Q: The target is a transposase-associated domain-containing protein from Brassica: MSSGVYYRSWMDKPHLDPNTNLLTEEYVQGIGKFMRLVQQQPDAKSGMLRCPCSTCNNNKVIKEFDVWTHLYMKGFSRNYKVWYLHGEISF

The starting minibinder is: DEEDELREEIREILEGFRRGAEEDGNDELLRIFERRSMDELVEEFFRLVMRNAKGRSIREYAEAGKLSELLTEGRTDFLISVQRELRELIASQ

Modelled complex:
């Protein structure tokens, strides 16, 4: 059982707090964790990656720094808690 | 110089971030751009990047192929700082 994937409870919540329209610190740190995973992959040198935000839904390849903005504004796709399209191996 | 080039990259990042917030209509986030000049935001972001560099130079990170990782750490800290400032503003109202 992968504890890291199982405990990504921050991804189950709305990415913006409805009272403040701001992200939690845990969500911001979660985006950072995703970006670190991507930066360790063999194809990281391209500067392009598949965007997992709720609008792109892993269907668009865009510039890495634009993915950061998308994730901040739109949040991750709802069903994408194991980042298998970005090289994460669960187990 | 290398520091000035990094500041220009940070400015481009912040301008893209501002445009994204405008497109989404996130008025709470946009308030940071009303409270602080872009120059102030660039310097704070830059300061946090250099804090994460822990005395190593930008050239050292670039030559190691790790500049993107350094920027990711600094951006994470910067956005947390922005979120805290905006939360304090909201709480004061």
């Amino acid at each position: 059982m992968s504890s890291g994937v199982y405990y990504r409870s921050w991804m189950d919540k709305p990415h913006l707090d409805p009272n403040t329209n701001l992200l939690t610190e845990e969500y911001v740190q979660g985006i950072g964790k995703f970006m670190r995973l991507v930066q360790q992959q063999p194809d990281a040198k391209s500067g392009m990656l598949r965007c997992p935000c709720s609008t792109c839904n892993n269907n668009k390849v865009i510039k890495e720094f634009d993915v950061w903005t998308h994730l901040y504004m739109k949040g991750f796709s709802r069903n994408y808690k194991v980042w298998y399209l970005h090289g994460e191996i669960s187990f | 110089d290398e520091e000035d080039e990094l500041r220009e990259e940070i400015r481009e990042i912040l301008e893209g971030f501002r445009r994204g917030a405008e497109e989404d209509g996130n008025d709470e986030l946009l308030r940071i751009f009303e409270r602080r000049s872009m120059d102030e935001l660039v310097e704070e972001f830059f300061r946090l990047v250099m804090r994460n560099a822990k005395g190593r130079s930008i050239r050292e990170y670039a030559e190691a192929g790790k500049l993107s990782e350094l920027l990711t750490e600094g951006r994470t800290d910067f956005l947390i700082s922005v979120q805290r400032e905006l939360r304090e503003l909201i709480a004061s109202q």

How does it sit?

A: Every structure here, and every gain, loss or tie, is computed rather than measured. Binder helix 5 runs from target Q39 and E64, past W68 and Y72, to the target loop spanning T20 to L23. Binder F17, A21 and L29, on helices 1 and 2, gather around target M73.

Q: Trial 1 changes the binder's E to W at position 73 and Q to F at position 83. What happens?

A: The calculation strongly disfavors it. The substitutions remove a salt bridge to target R36 and hydrogen bonds to target Y72 and the L23 backbone. The variant cannot be placed reliably, so its contacts are unknown.

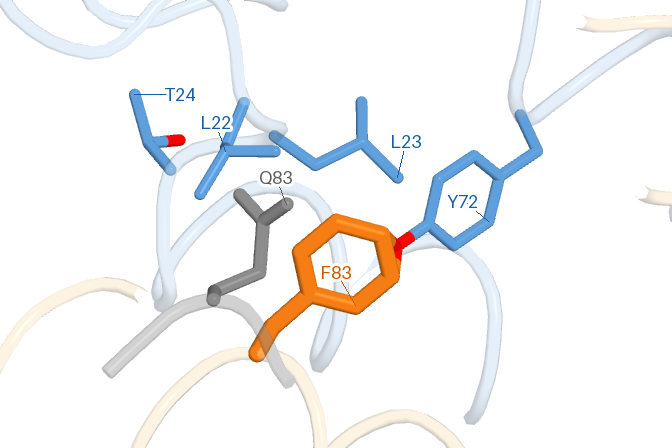
Q to F at position 83, old side chain gray and new orange, with target L22, L23, T24 and Y72 blue. In every panel, a dashed line is a polar contact in that particular model; the text goes by what most predictions agree on, which may be fewer bonds.

Q: And trial 2, E to Y at position 28 with Q to F at position 83?

A: It is a far poorer predicted binder, with no dependable placement. Binder E28 originally hydrogen-bonds to target N21, and phenylalanine again cannot supply the hydrogen bonds of binder Q83.

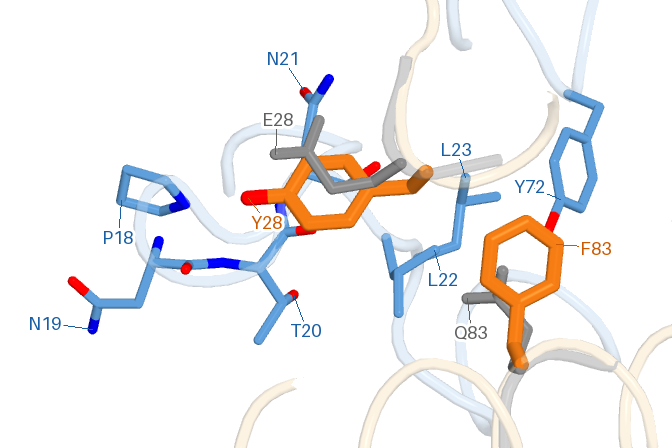
Substitutions at 28 and 83, overlaid on the earlier pose, with target P18 to L23 and Y72.

Q: Trial 3 has N to F at position 26 and E to N at position 69.

A: The predicted effect is strongly negative. In the incumbent, the best design so far, loop residue N26 hydrogen-bonds to target N21, and binder E69 rests against target Q39. Phenylalanine lacks the amide for those bonds, though the new arrangement is uncertain.

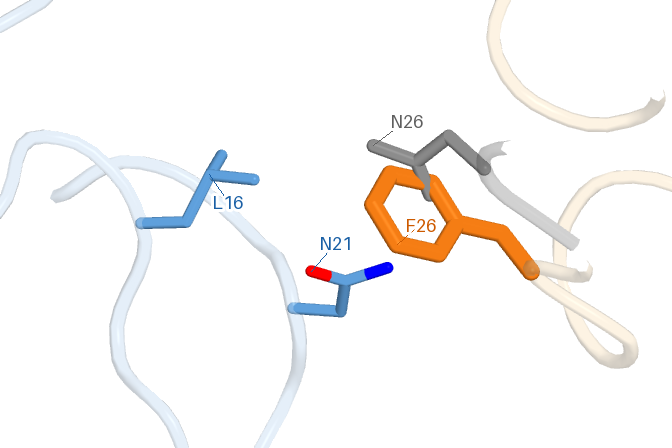
N to F at position 26, overlaid on the earlier pose, with target L16 and N21.

Q: What about trial 4, F to L at position 17 and T to G at position 72?

A: It is predicted to destabilize the complex greatly. Binder F17 covers target Y72 and M73, whereas leucine only grazes target T69 and M73. Glycine loses threonine's hydrogen bond to target Q39, and binder S68 loses its side-chain bonds too. Both smaller residues probably loosen the fit.

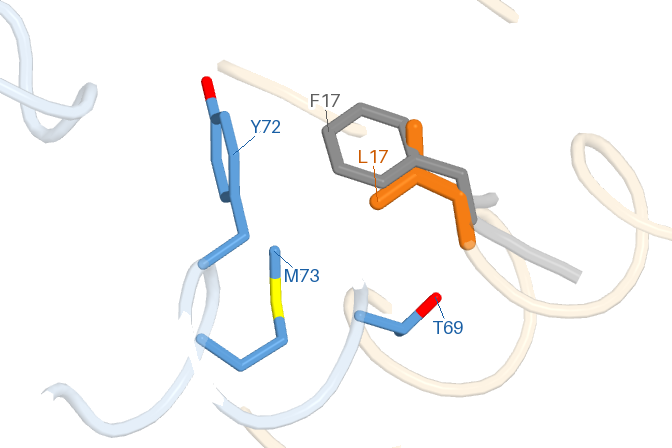
F to L at position 17, with target T69, Y72 and M73.

Q: Trial 5 brings R to E at position 75 and R to W at position 84.

A: A much weaker binder is expected. The original arginines lie against target W68 and pair with target E25, respectively. Without a trustworthy new structure, the cause stays open.

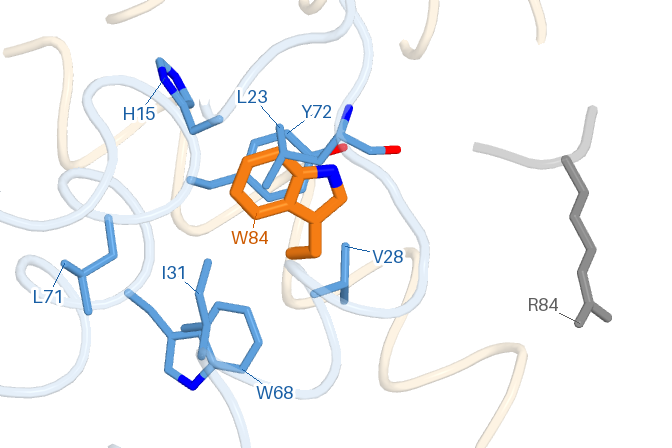
R to W at position 84, overlaid on the earlier pose, with target residues including V28, W68 and Y72.

Q: And A to S at position 21 with R to I at position 84, in trial 6?

A: That is heavily disfavored, and its placement is unresolved. Serine makes a nonpolar contact with target M73 more polar, while isoleucine cannot form a salt bridge with target E25. Either could matter.

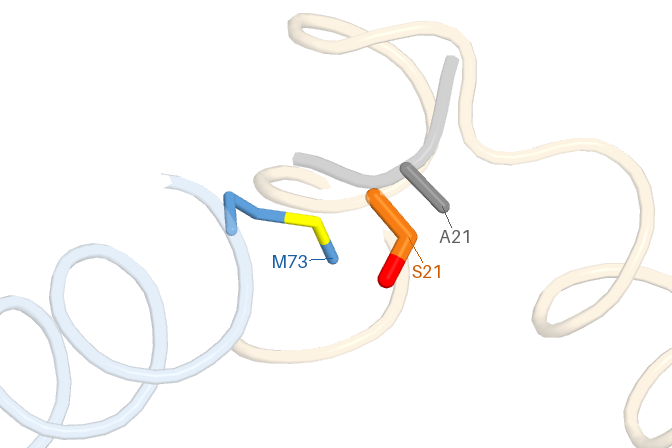
A to S at position 21, with target M73.

Q: Trial 7 takes S to M at position 68 and E to N at position 73.

A: The predicted effect is sharply negative, with no clear binding mode. Methionine lacks the hydroxyl that bonds to target Q39 and E64, and asparagine lacks the charge that pairs with target R36.

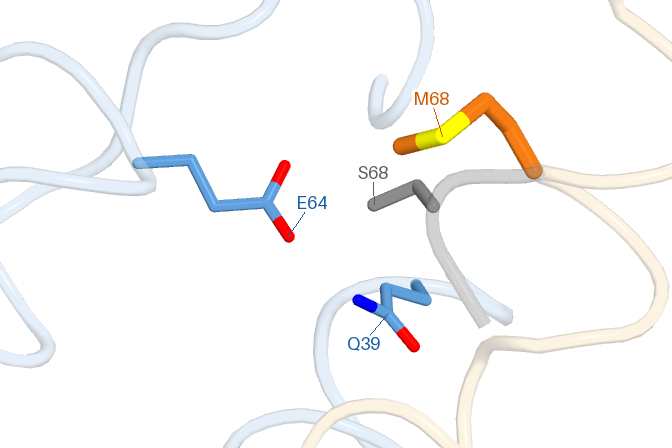
S to M at position 68, overlaid on the earlier pose, with target Q39 and E64.

Q: How does trial 8 fare, with N to Q at position 26 and R to Y at position 87?

A: Predicted binding is about unchanged, so the incumbent stays. Glutamine trades hydrogen bonds with target N21 for one to the target M73 backbone. Tyrosine keeps arginine's bond to the target L23 backbone and adds contact with target T20 and L22. Gains may offset losses.

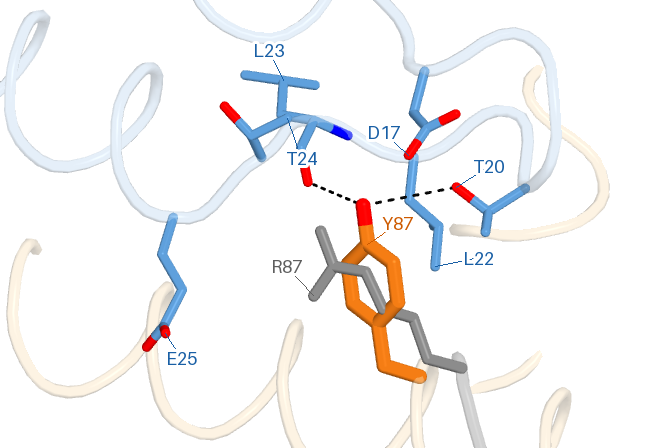
R to Y at position 87, with target residues including T20, L22 and L23.

Q: Trial 9 pairs N to Q at position 26 with Q to L at position 83.

A: This is a far poorer predicted binder, without a settled orientation. Since trial 8 tolerates the same substitution at 26, suspicion falls on leucine, which cannot hydrogen-bond to target L23 or Y72.

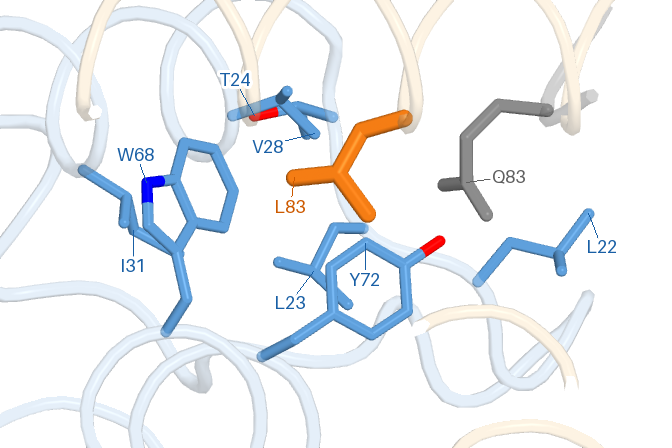
Q to L at position 83, overlaid on the earlier pose, with target residues including L22, L23 and Y72.

Q: What of trial 10, D to M at position 24 and L to S at position 79?

A: The calculation disfavors it by a wide margin. Methionine touches target M73 but gives up the salt bridge to target K74. Leucine lies against target W68 and Y72, while serine scarcely reaches the surface, probably leaving those rings poorly covered.

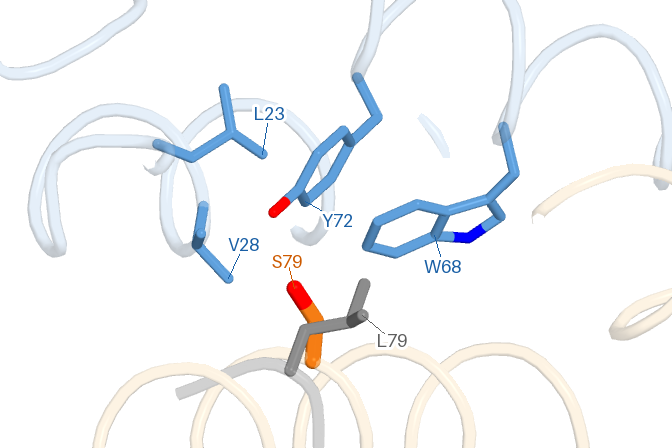
L to S at position 79, with target L23, V28, W68 and Y72.

Q: Trial 11 has R to K at position 84 and R to D at position 87.

A: It is expected to be a weaker binder. Lysine keeps the charge yet hardly meets target E25, and the short aspartate loses the bond to the target L23 backbone. Reach may matter here.

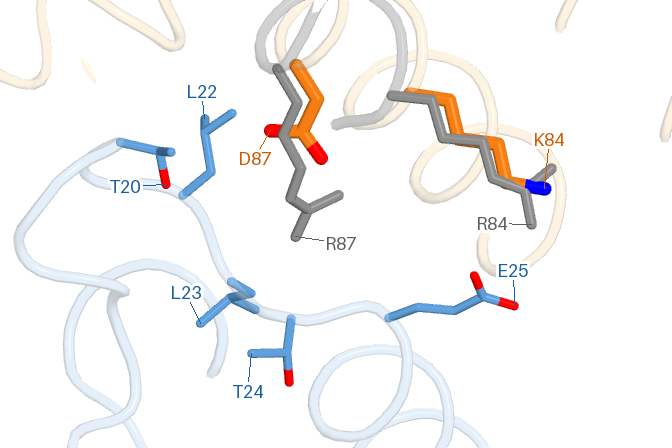
Substitutions at 84 and 87, with target T20 and L22 to E25.

Q: And trial 12, F to V at position 17 with I to Y at position 80?

A: Severe destabilization is predicted, and the geometry is uncertain. Valine offers target Y72 and M73 less surface than phenylalanine, while tyrosine may crowd isoleucine's place beside target E25, V28 and Q29.

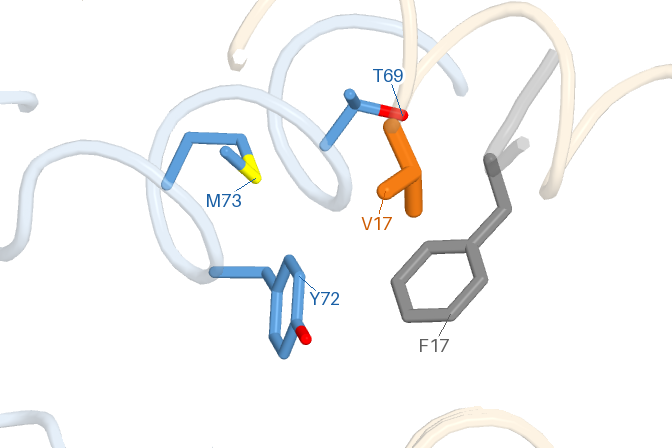
F to V at position 17, with target T69, Y72 and M73.

Q: Trial 13 makes E to A at position 5 and E to V at position 28.

A: It is a better predicted binder and becomes the incumbent, carrying both substitutions forward. Position 5 has no steady target contact before or after. Valine gives up a hydrogen bond to target N21 but nestles against N21 and L22, and binder R75 gains a bond to target T69. Nonpolar contact may suit this loop, though neither substitution is tested alone.

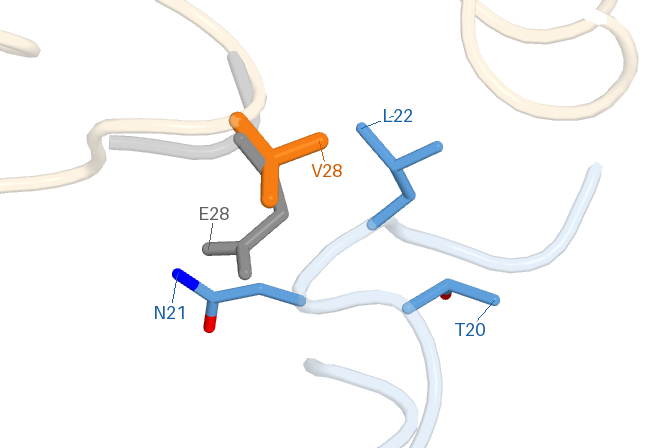
E to V at position 28, with target T20, N21 and L22.

Q: What about R to E at position 87 and I to R at position 90, in trial 14?

A: The predicted effect is negative. Position 90 still touches target T20, but glutamate loses the bond to the target L23 backbone, plausibly because it cannot donate one. Binder N26 also loses its bond to the target N21 backbone.

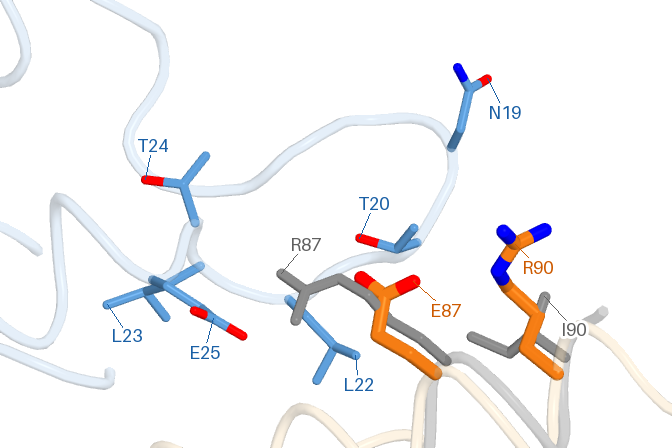
Substitutions at 87 and 90, with target residues including T20, L22 and L23.

Q: Trial 15 combines D to V at position 24 with Q to I at position 83.

A: Much weaker binding is expected. The salt bridge to target K74 and the hydrogen bonds to target L23 and Y72 give way to nonpolar contacts. The binder shifts and loses contacts with target Q39, suggesting that those polar links help align it.

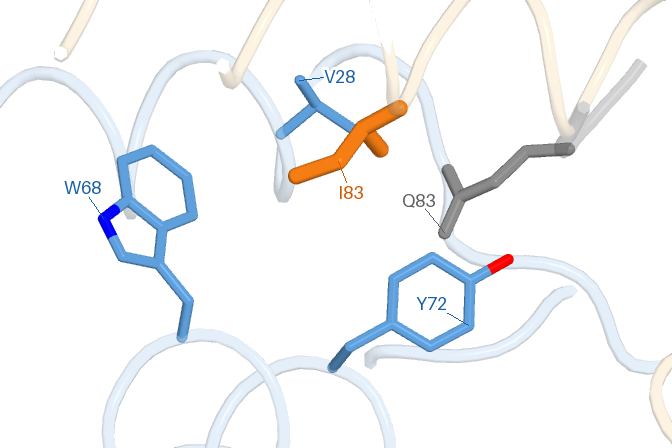
Q to I at position 83, the old binder overlaid on the new pose, with target V28, W68 and Y72.

Q: And trial 16, T to S at position 72 with R to F at position 75?

A: The calculation favors it, making it the incumbent. Serine drops threonine's hydrogen bond to target Q39. Phenylalanine gives up arginine's bonds to target T69 and the F65 backbone, and lies against target F65 and W68, while binder L71 also reaches F65. Aromatic packing may outweigh the losses, which include binder R84's salt bridge, but the two substitutions are not separated.

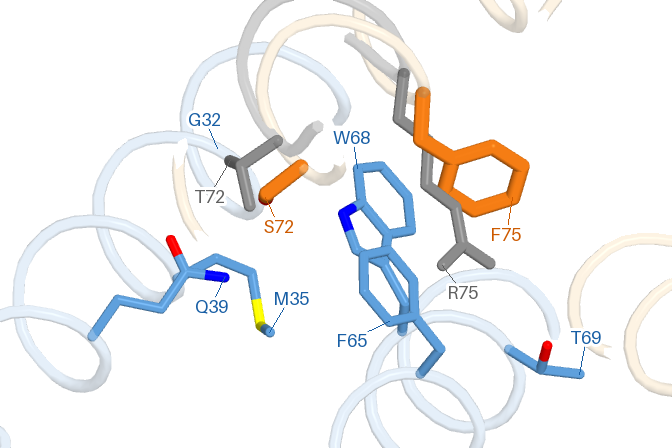
Substitutions at 72 and 75, with target G32, M35, Q39, F65, W68 and T69.

Q: Which design is best overall?

A: The one combining trials 13 and 16, a far better predicted binder than the start: DEEDALREEIREILEGFRRGAEEDGNDVLLRIFERRSMDELVEEFFRLVMRNAKGRSIREYAEAGKLSELLSEGFTDFLISVQRELRELIASQ

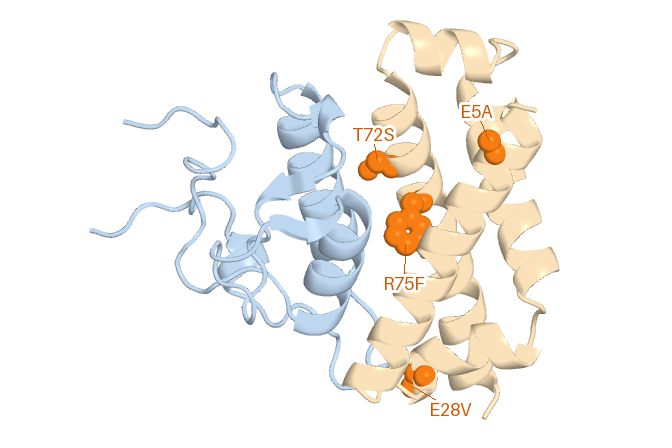
The final complex, target pale blue and binder pale orange, with substituted side chains as orange spheres.

Q: What does this target want from a binder?

A: The predictions favor nonpolar cover for target F65, W68, Y72 and M73, supplied by binder F17, A21, L29, L71, F75 and L79, with valine at 28 against the target loop. Around that, they favor keeping polar links: binder Q83 to target L23 and Y72, binder S68 to target Q39 and E64, binder D24 to target K74, and a long hydrogen-bond donor at 87. They disfavor variants with a nonpolar residue at 83, smaller side chains at 17 or 79, or an acid at 87. Since substitutions come in pairs, each single-position preference remains an inference.